# A Nanobody Against a Helix-Turn-Helix Regulator

A glutamate, flanked on its helix by hydrophobic side chains, marked the site studied here on a helix-turn-helix transcriptional regulator from Sphingomonadales. All structures and outcomes were computed and carry no experimental confirmation.

Target: MRNGTYAPATLTHREIEILAMIANGLSAKEAAQSIGIAPRTVERHVENVRMKMRARNRVHMVTCAVGQGMLTVEPAGHAIAIEQMQQELDFH

Starting nanobody: QVQLQESGGGLVQAGGSLRLSCAASGSISSKNTMTWYRQAPGKQREWVATMINGRIIVYASSVEGRFTLSRDNAKNTVYLQMNSLKPEDTAVYYCNLRQNYRQYWGQGTQVTVSS

Computed backbone of the complex, before any changes:
Amino acid sequence: MRNGTYAPATLTHREIEILAMIANGLSAKEAAQSIGIAPRTVERHVENVRMKMRARNRVHMVTCAVGQGMLTVEPAGHAIAIEQMQQELDFH
Amino acid sequence: QVQLQESGGGLVQAGGSLRLSCAASGSISSKNTMTWYRQAPGKQREWVATMINGRIIVYASSVEGRFTLSRDNAKNTVYLQMNSLKPEDTAVYYCNLRQNYRQYWGQGTQVTVSS
């Protein structure tokens, strides 16, 4: 098993929600209010996403997420997140 | 204090389209999360798509590209446009609203996709 390879990151449902909010310009405080959790918890999730994406910062994190198909950017600059569910992987 | 009313379900052939509506009434905050879930007989409830604060959208990969969320803020209504429907999309579709640390559920609307 090769650690640190460029395999697609596996984000939790909460992590993908937070990624979507950050990518659409919300602060951690705004994201926290939107889903009813503490801002410190949001910051912890953002750091987890950054680490999973192997990103240097939040800007790079968003770029990585687009490149991996986790975000689609609309012409108006809105980002739509796609949650990858492992149970939906094709089985032969 | 909040009521949700789903509508738009029905019977459709595979490849067809339906548009579901979730109308919210009562004291609706601009900071909310509206989510569509579905549940087929004998299966666990499955998350489908979420709209956060009326504009930030997340889709399950199983529906990406086929389903589209939209909203009408004047009516506090979120729509789920379902295209290219498949028999496996057959389920009761439920709308959920989260705001102010509370959840509200609609009664569900049946979607049946025949092959």

Numbering runs sequentially along each chain, following no antibody scheme. The glutamate, target E17, began in a salt bridge with R98 of the nanobody's CDR3 loop. CDR2 covered target A20 and M21 and paired its backbone with the target strand around A81. Each round modified the template, the best design up to that point.

## Round 1

In the variant with R to V at position 55 and R to M at position 98, predicted recognition of the target was far poorer than in the template. R55 in CDR2 had only grazed the target, whereas R98 had paired with target E17 despite the like charge of target R14 nearby. No reliable pose emerged to separate their effects.

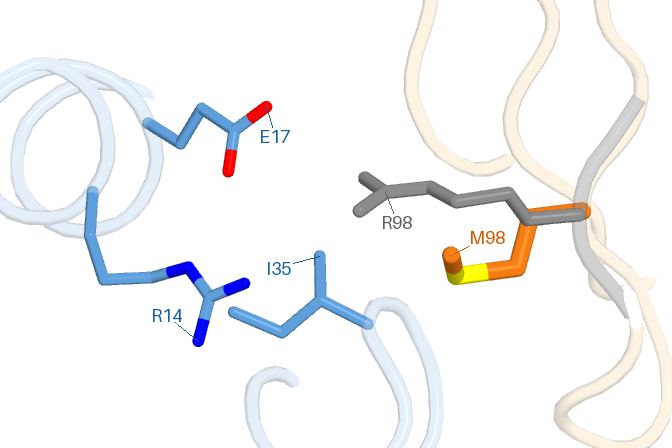
R to M at position 98, overlaid on the template's pose near target R14, E17 and I35, with the old side chain gray, the new orange and target residues blue. Here and below, any dashes link polar atoms that lie close in one sampled model; the text counts only contacts that most of the models share.

## Round 2

Put simply, I to L at position 57 with R to M at position 98 made the binder stick less tightly in the prediction. I57 had rested on target I80 and formed a backbone hydrogen bond with A81. The pose was again uncertain, and the forfeited salt bridge was only a possible cause.

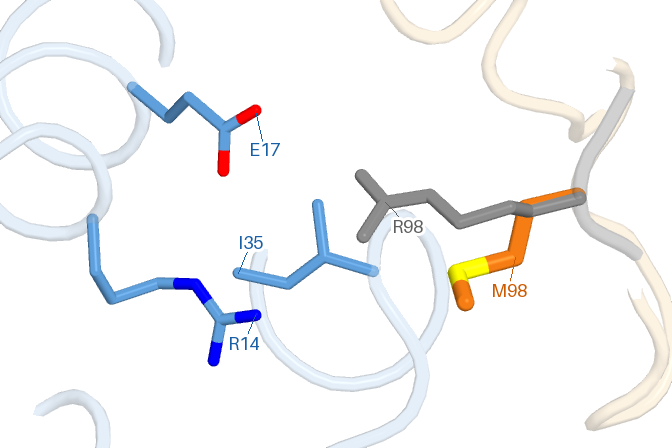
R to M at position 98, overlaid on the template's pose near target R14, E17 and I35.

## Round 3

Consider I to L at position 57 with R to K at position 102. Predicted affinity was raised, and both substitutions entered the template. Leucine preserved the contacts with target I80 and A81, while position 102 in CDR3 had no steady contact before or after. The contacts did not explain the gain.

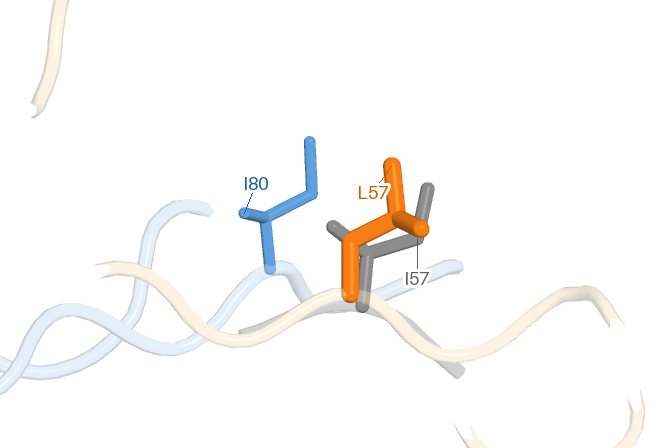
I to L at position 57, beside target I80.

## Round 4

With N to T at position 32 and V to D at position 58, modelled recognition fell far below the template's, and no dependable pose was found. N32 in CDR1 had merely brushed target S34, but V58 had lain against target I16 and A81. Burying a carboxylate there would plausibly be costly.

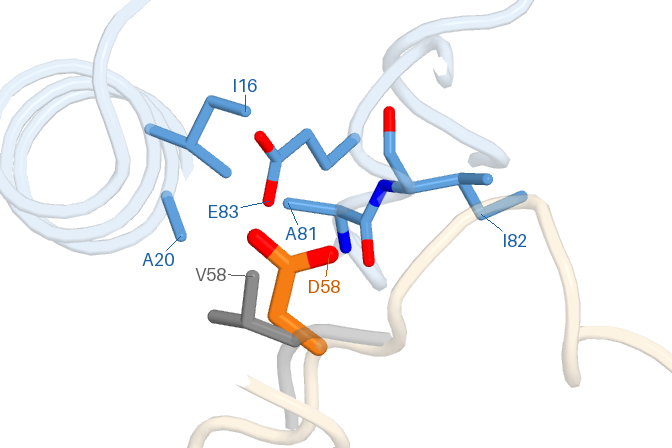
V to D at position 58, overlaid on the template's pose near target I16, A20 and A81.

## Round 5

Together, I to F at position 52, N to D at position 53 and L to N at position 57 loosened predicted binding. I52 had lain against target E17 and M21, N53 had hydrogen-bonded to S34, and L57 had covered I80. Added bulk, charge or polarity could each have interfered, but the pose was unresolved.

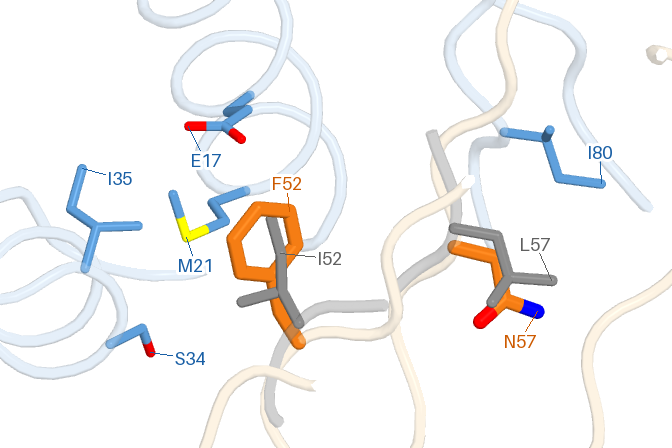
I to F at position 52 and L to N at position 57, with target E17, M21 and I80.

## Round 6

Take T to N at position 35, V to A at position 58 and Y to H at position 59. Computed affinity was lowered. The binder's N35 gained only a glancing contact with target E17, and A58 kept target A81 but lost I16. H59 retained the backbone bonds to target A81 and E83 while trading I80 for I82. Thinner hydrophobic coverage was a likely cost.

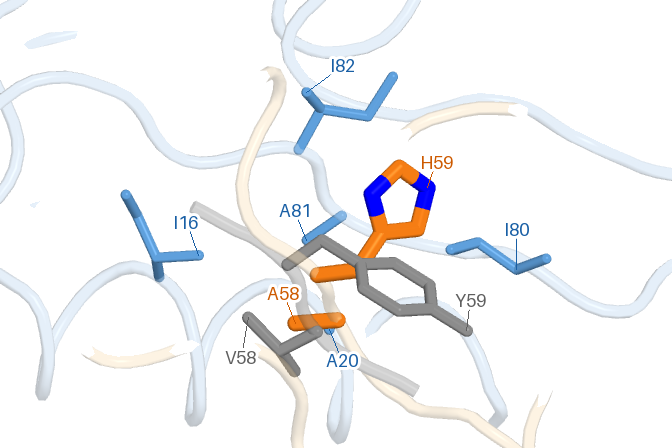
Y to H at position 59 and V to A at position 58, with target I16, I80, A81 and I82.

## Round 7

In the variant with K to I at position 31, T to H at position 33 and R to M at position 98, predicted recognition improved, and all three were carried forward. In CDR1, I31 extended its position's contact from target Q33 to S34. H33, replacing a barely engaged threonine, hydrogen-bonded to target E17 and lay against I35. M98 gave up the salt bridge and skimmed target I35 and G36, while V58 lost target I16.

Histidine may have compensated for arginine at the glutamate, with the repulsion from target R14 removed, though no substitution was tested alone.

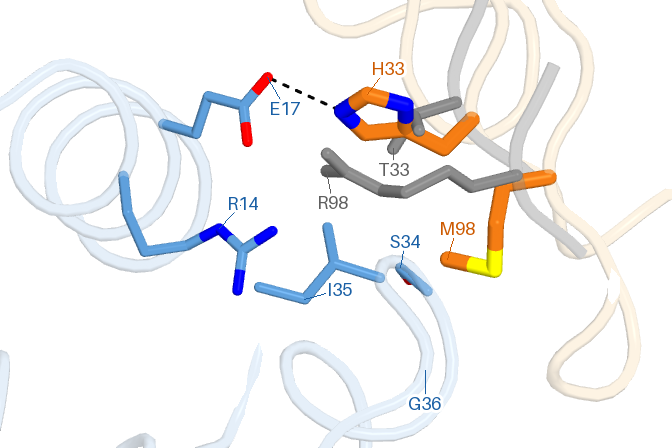
T to H at position 33 and R to M at position 98, with target R14, E17 and I35.

## Round 8

Pairing H to T at position 33 with Y to R at position 101 made the binder stick far less tightly in the prediction. The pose shifted, and T33 bonded to the backbone of target S34 instead of to E17. In CDR3, R101 scarcely reached target G36, where tyrosine had rested. A flat ring probably suited the exposed glycine better.

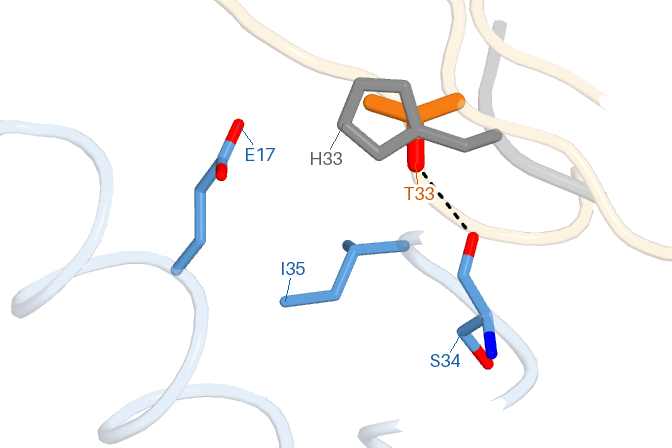
H to T at position 33, with target E17, S34 and I35.

## Round 9

Consider I to K at position 31, H to T at position 33 and L to I at position 57. Predicted affinity dropped sharply. These reversions altered the residues facing target Q33, E17 and I80 while keeping M98. With no trustworthy pose, the loss could not be apportioned.

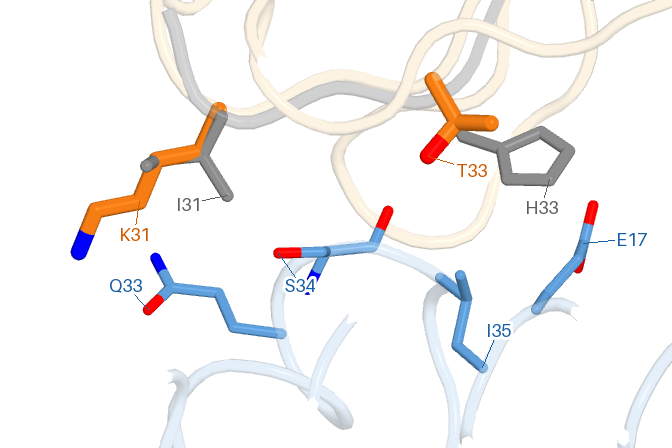
H to T at position 33 and I to K at position 31, overlaid on the template's pose near target E17, Q33 and S34.

## Round 10

With I to V at position 28 and H to T at position 33, computed recognition was much poorer than in the template. I28 in CDR1 had made no steady target contact, although it might have supported the loop. Threonine removed the histidine that bonded to target E17, but the uncertain pose left the cause open.

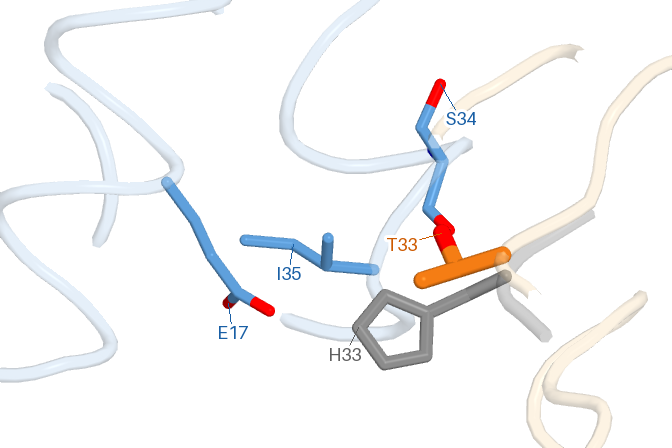
H to T at position 33, with target E17, S34 and I35.

## Round 11

Combining L to A at position 57 with M to V at position 98 greatly weakened predicted binding and left no reliable placement. Both side chains became shorter, so they may have fallen short of target I80 and of I35 and G36, respectively.

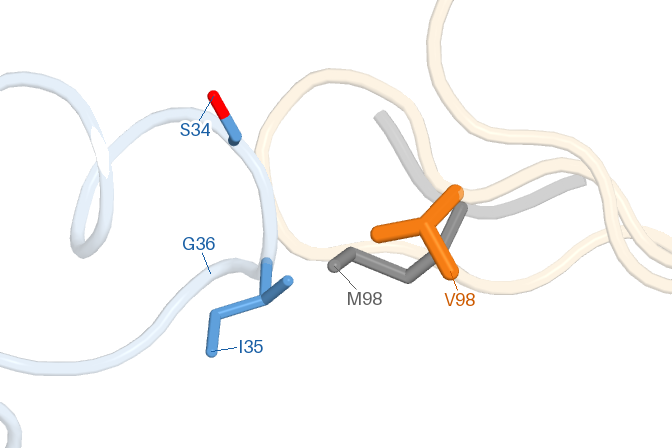
M to V at position 98, overlaid on the template's pose near target S34, I35 and G36.

## Round 12

Take L to F at position 57, Y to F at position 59 and Y to P at position 101. Modelled affinity was greatly lowered, with the pose undetermined. L57 and Y59 had shared target I80, where an extra ring might not fit. Proline also removed the aromatic face over target G36 and could have distorted CDR3.

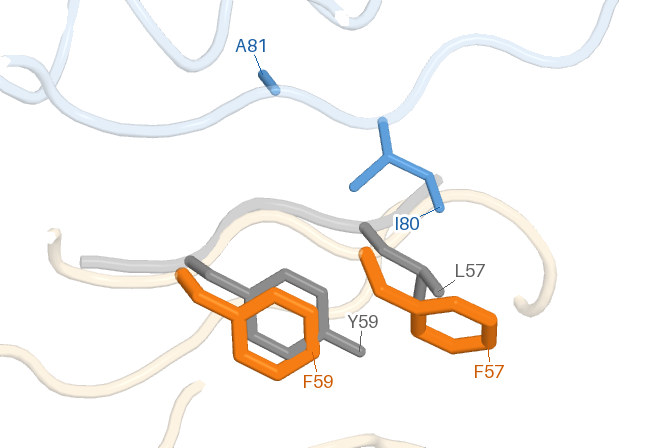
Y to F at position 59 and L to F at position 57, overlaid on the template's pose near target I80 and A81.

## Round 13

In the variant with T to V at position 50, R to K at position 55 and Y to S at position 59, predicted recognition was far poorer. T50 had lightly touched target H13 and E17, and R55 target N24 and L26. No credible pose resulted, but losing the tyrosine ring on target I80 was a reasonable suspect.

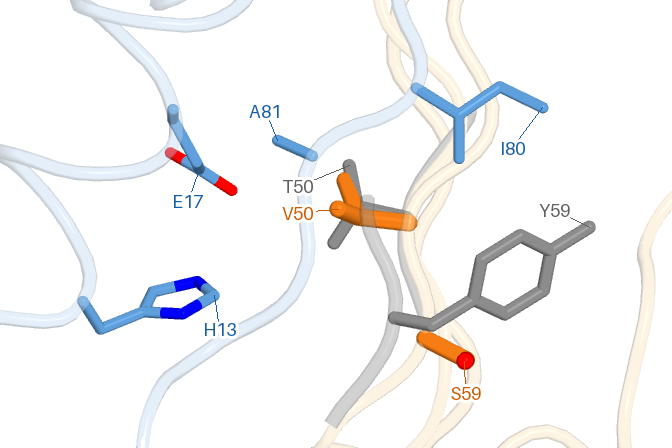
Y to S at position 59 and T to V at position 50, overlaid on the template's pose near target H13, E17 and I80.

## Round 14

Put simply, I to S at position 52 with R to I at position 55 gave a much weaker predicted hold, and no settled pose. Serine would offer target M21 little of isoleucine's hydrophobic surface. R55 lay at the margin, yet every variant replacing it had fared badly, so its role remained unclear.

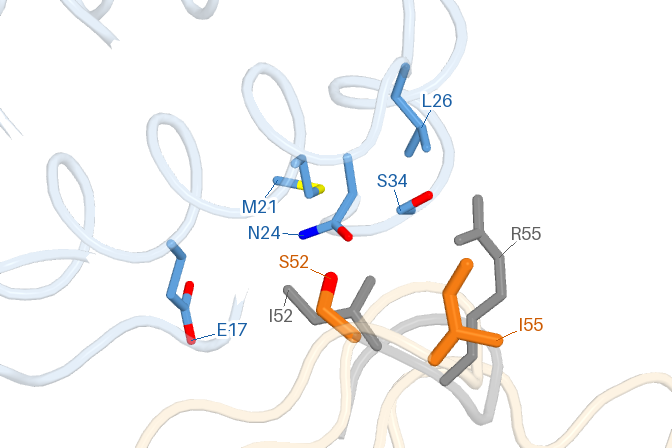
I to S at position 52 and R to I at position 55, overlaid on the template's pose near target M21, N24 and L26.

## Round 15

Consider V to H at position 58 with Y to H at position 59. Predicted affinity fell steeply, and the binder could not be placed with confidence. Two polar rings in the paired strand may have fitted poorly where valine had met target A81 and tyrosine I80.

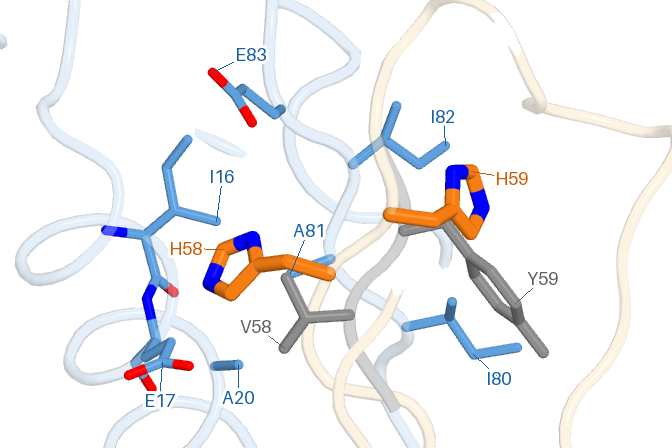
Histidine substitutions at positions 58 and 59, overlaid on the template's pose near target I16, I80 and A81.

## Round 16

With H to T at position 33 and N to D at position 100, predicted recognition improved, and this variant became the template. T33 exchanged the bond to target E17 for one to the S34 backbone, still touching I35. Binder W47 gained a hydrogen bond to target H13, V58 regained target I16 and Y101 reached target I37, although S61 lost its backbone pairing with target E83.

Position 100 in CDR3 made no steady contact in either form. Since the same threonine had accompanied losses in rounds 8 to 10, its value appeared to depend on context, perhaps on an indirect effect of D100.

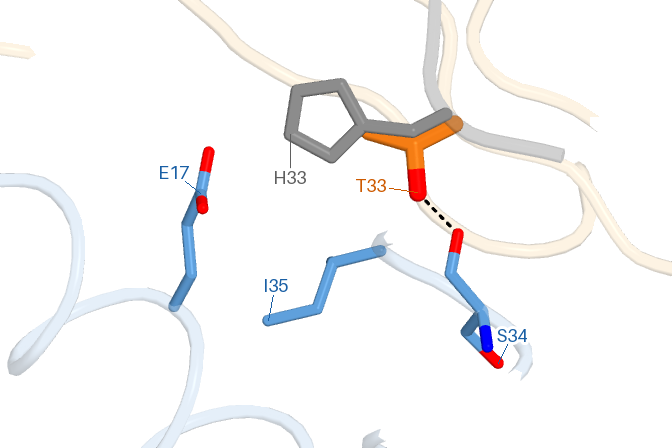
H to T at position 33, with target E17, S34 and I35.

## Round 17

Together, T to Y at position 33 and Y to H at position 101 made the binder stick far less tightly in the prediction. Y33 hydrogen-bonded to target R14 and E17 instead of S34, and H101 bonded to the target G36 backbone but lost I37. The pose shifted, separating binder I31 from target Q33 and breaking the bonds from W47 to target H13 and from T50 to target E17. The new bonds apparently did not repay that disruption.

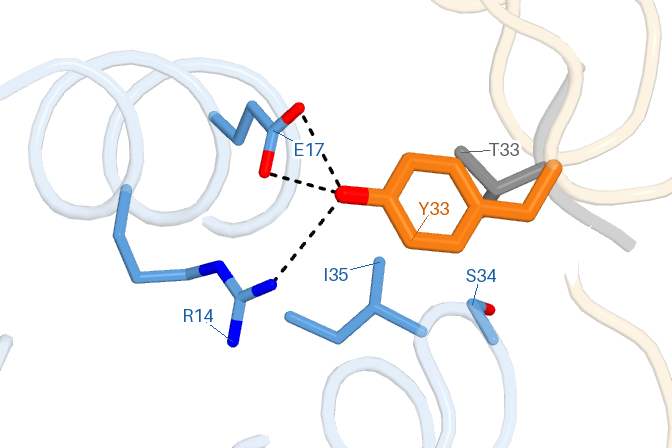
T to Y at position 33, with target R14, E17, S34 and I35.

## What the target favors

The best design came from round 16. It was predicted to bind far better than the start, with moderate confidence in its interface, and carried I31, L57, M98, D100 and K102.

Final nanobody: QVQLQESGGGLVQAGGSLRLSCAASGSISSINTMTWYRQAPGKQREWVATMINGRILVYASSVEGRFTLSRDNAKNTVYLQMNSLKPEDTAVYYCNLMQDYKQYWGQGTQVTVSS

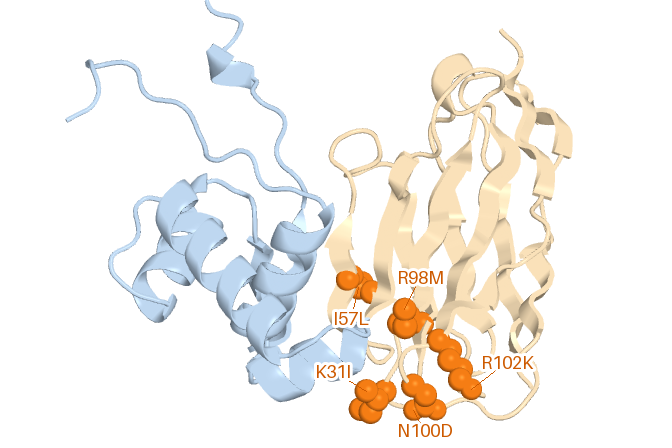
The final complex, with the target pale blue, the binder pale orange and side chains differing from the start as orange spheres.

The predictions favored a CDR2 strand paired with target A81 and E83, bearing aliphatic L57 and aromatic Y59 over target I80 and compact, nonpolar V58 against target I16. Hydrophobic I52 and I56 covered the target helix around M21.

Target E17 did not require a salt bridge, and binder T50 supplied a neutral hydrogen bond instead. Small polar T33 and N53 bonded to target S34, and framework W47 to target H13. Binder I31, M98 and Y101 laid hydrophobic or aromatic surface along the target from Q33 to I37.

Because substitutions always came in groups, these preferences remain inferences. The predictions argued against shrinking the side chains at binder positions 52 and 57 to 59 or making them more polar, against replacing Y101, and against adding hydrogen bonds at the expense of the surrounding fit.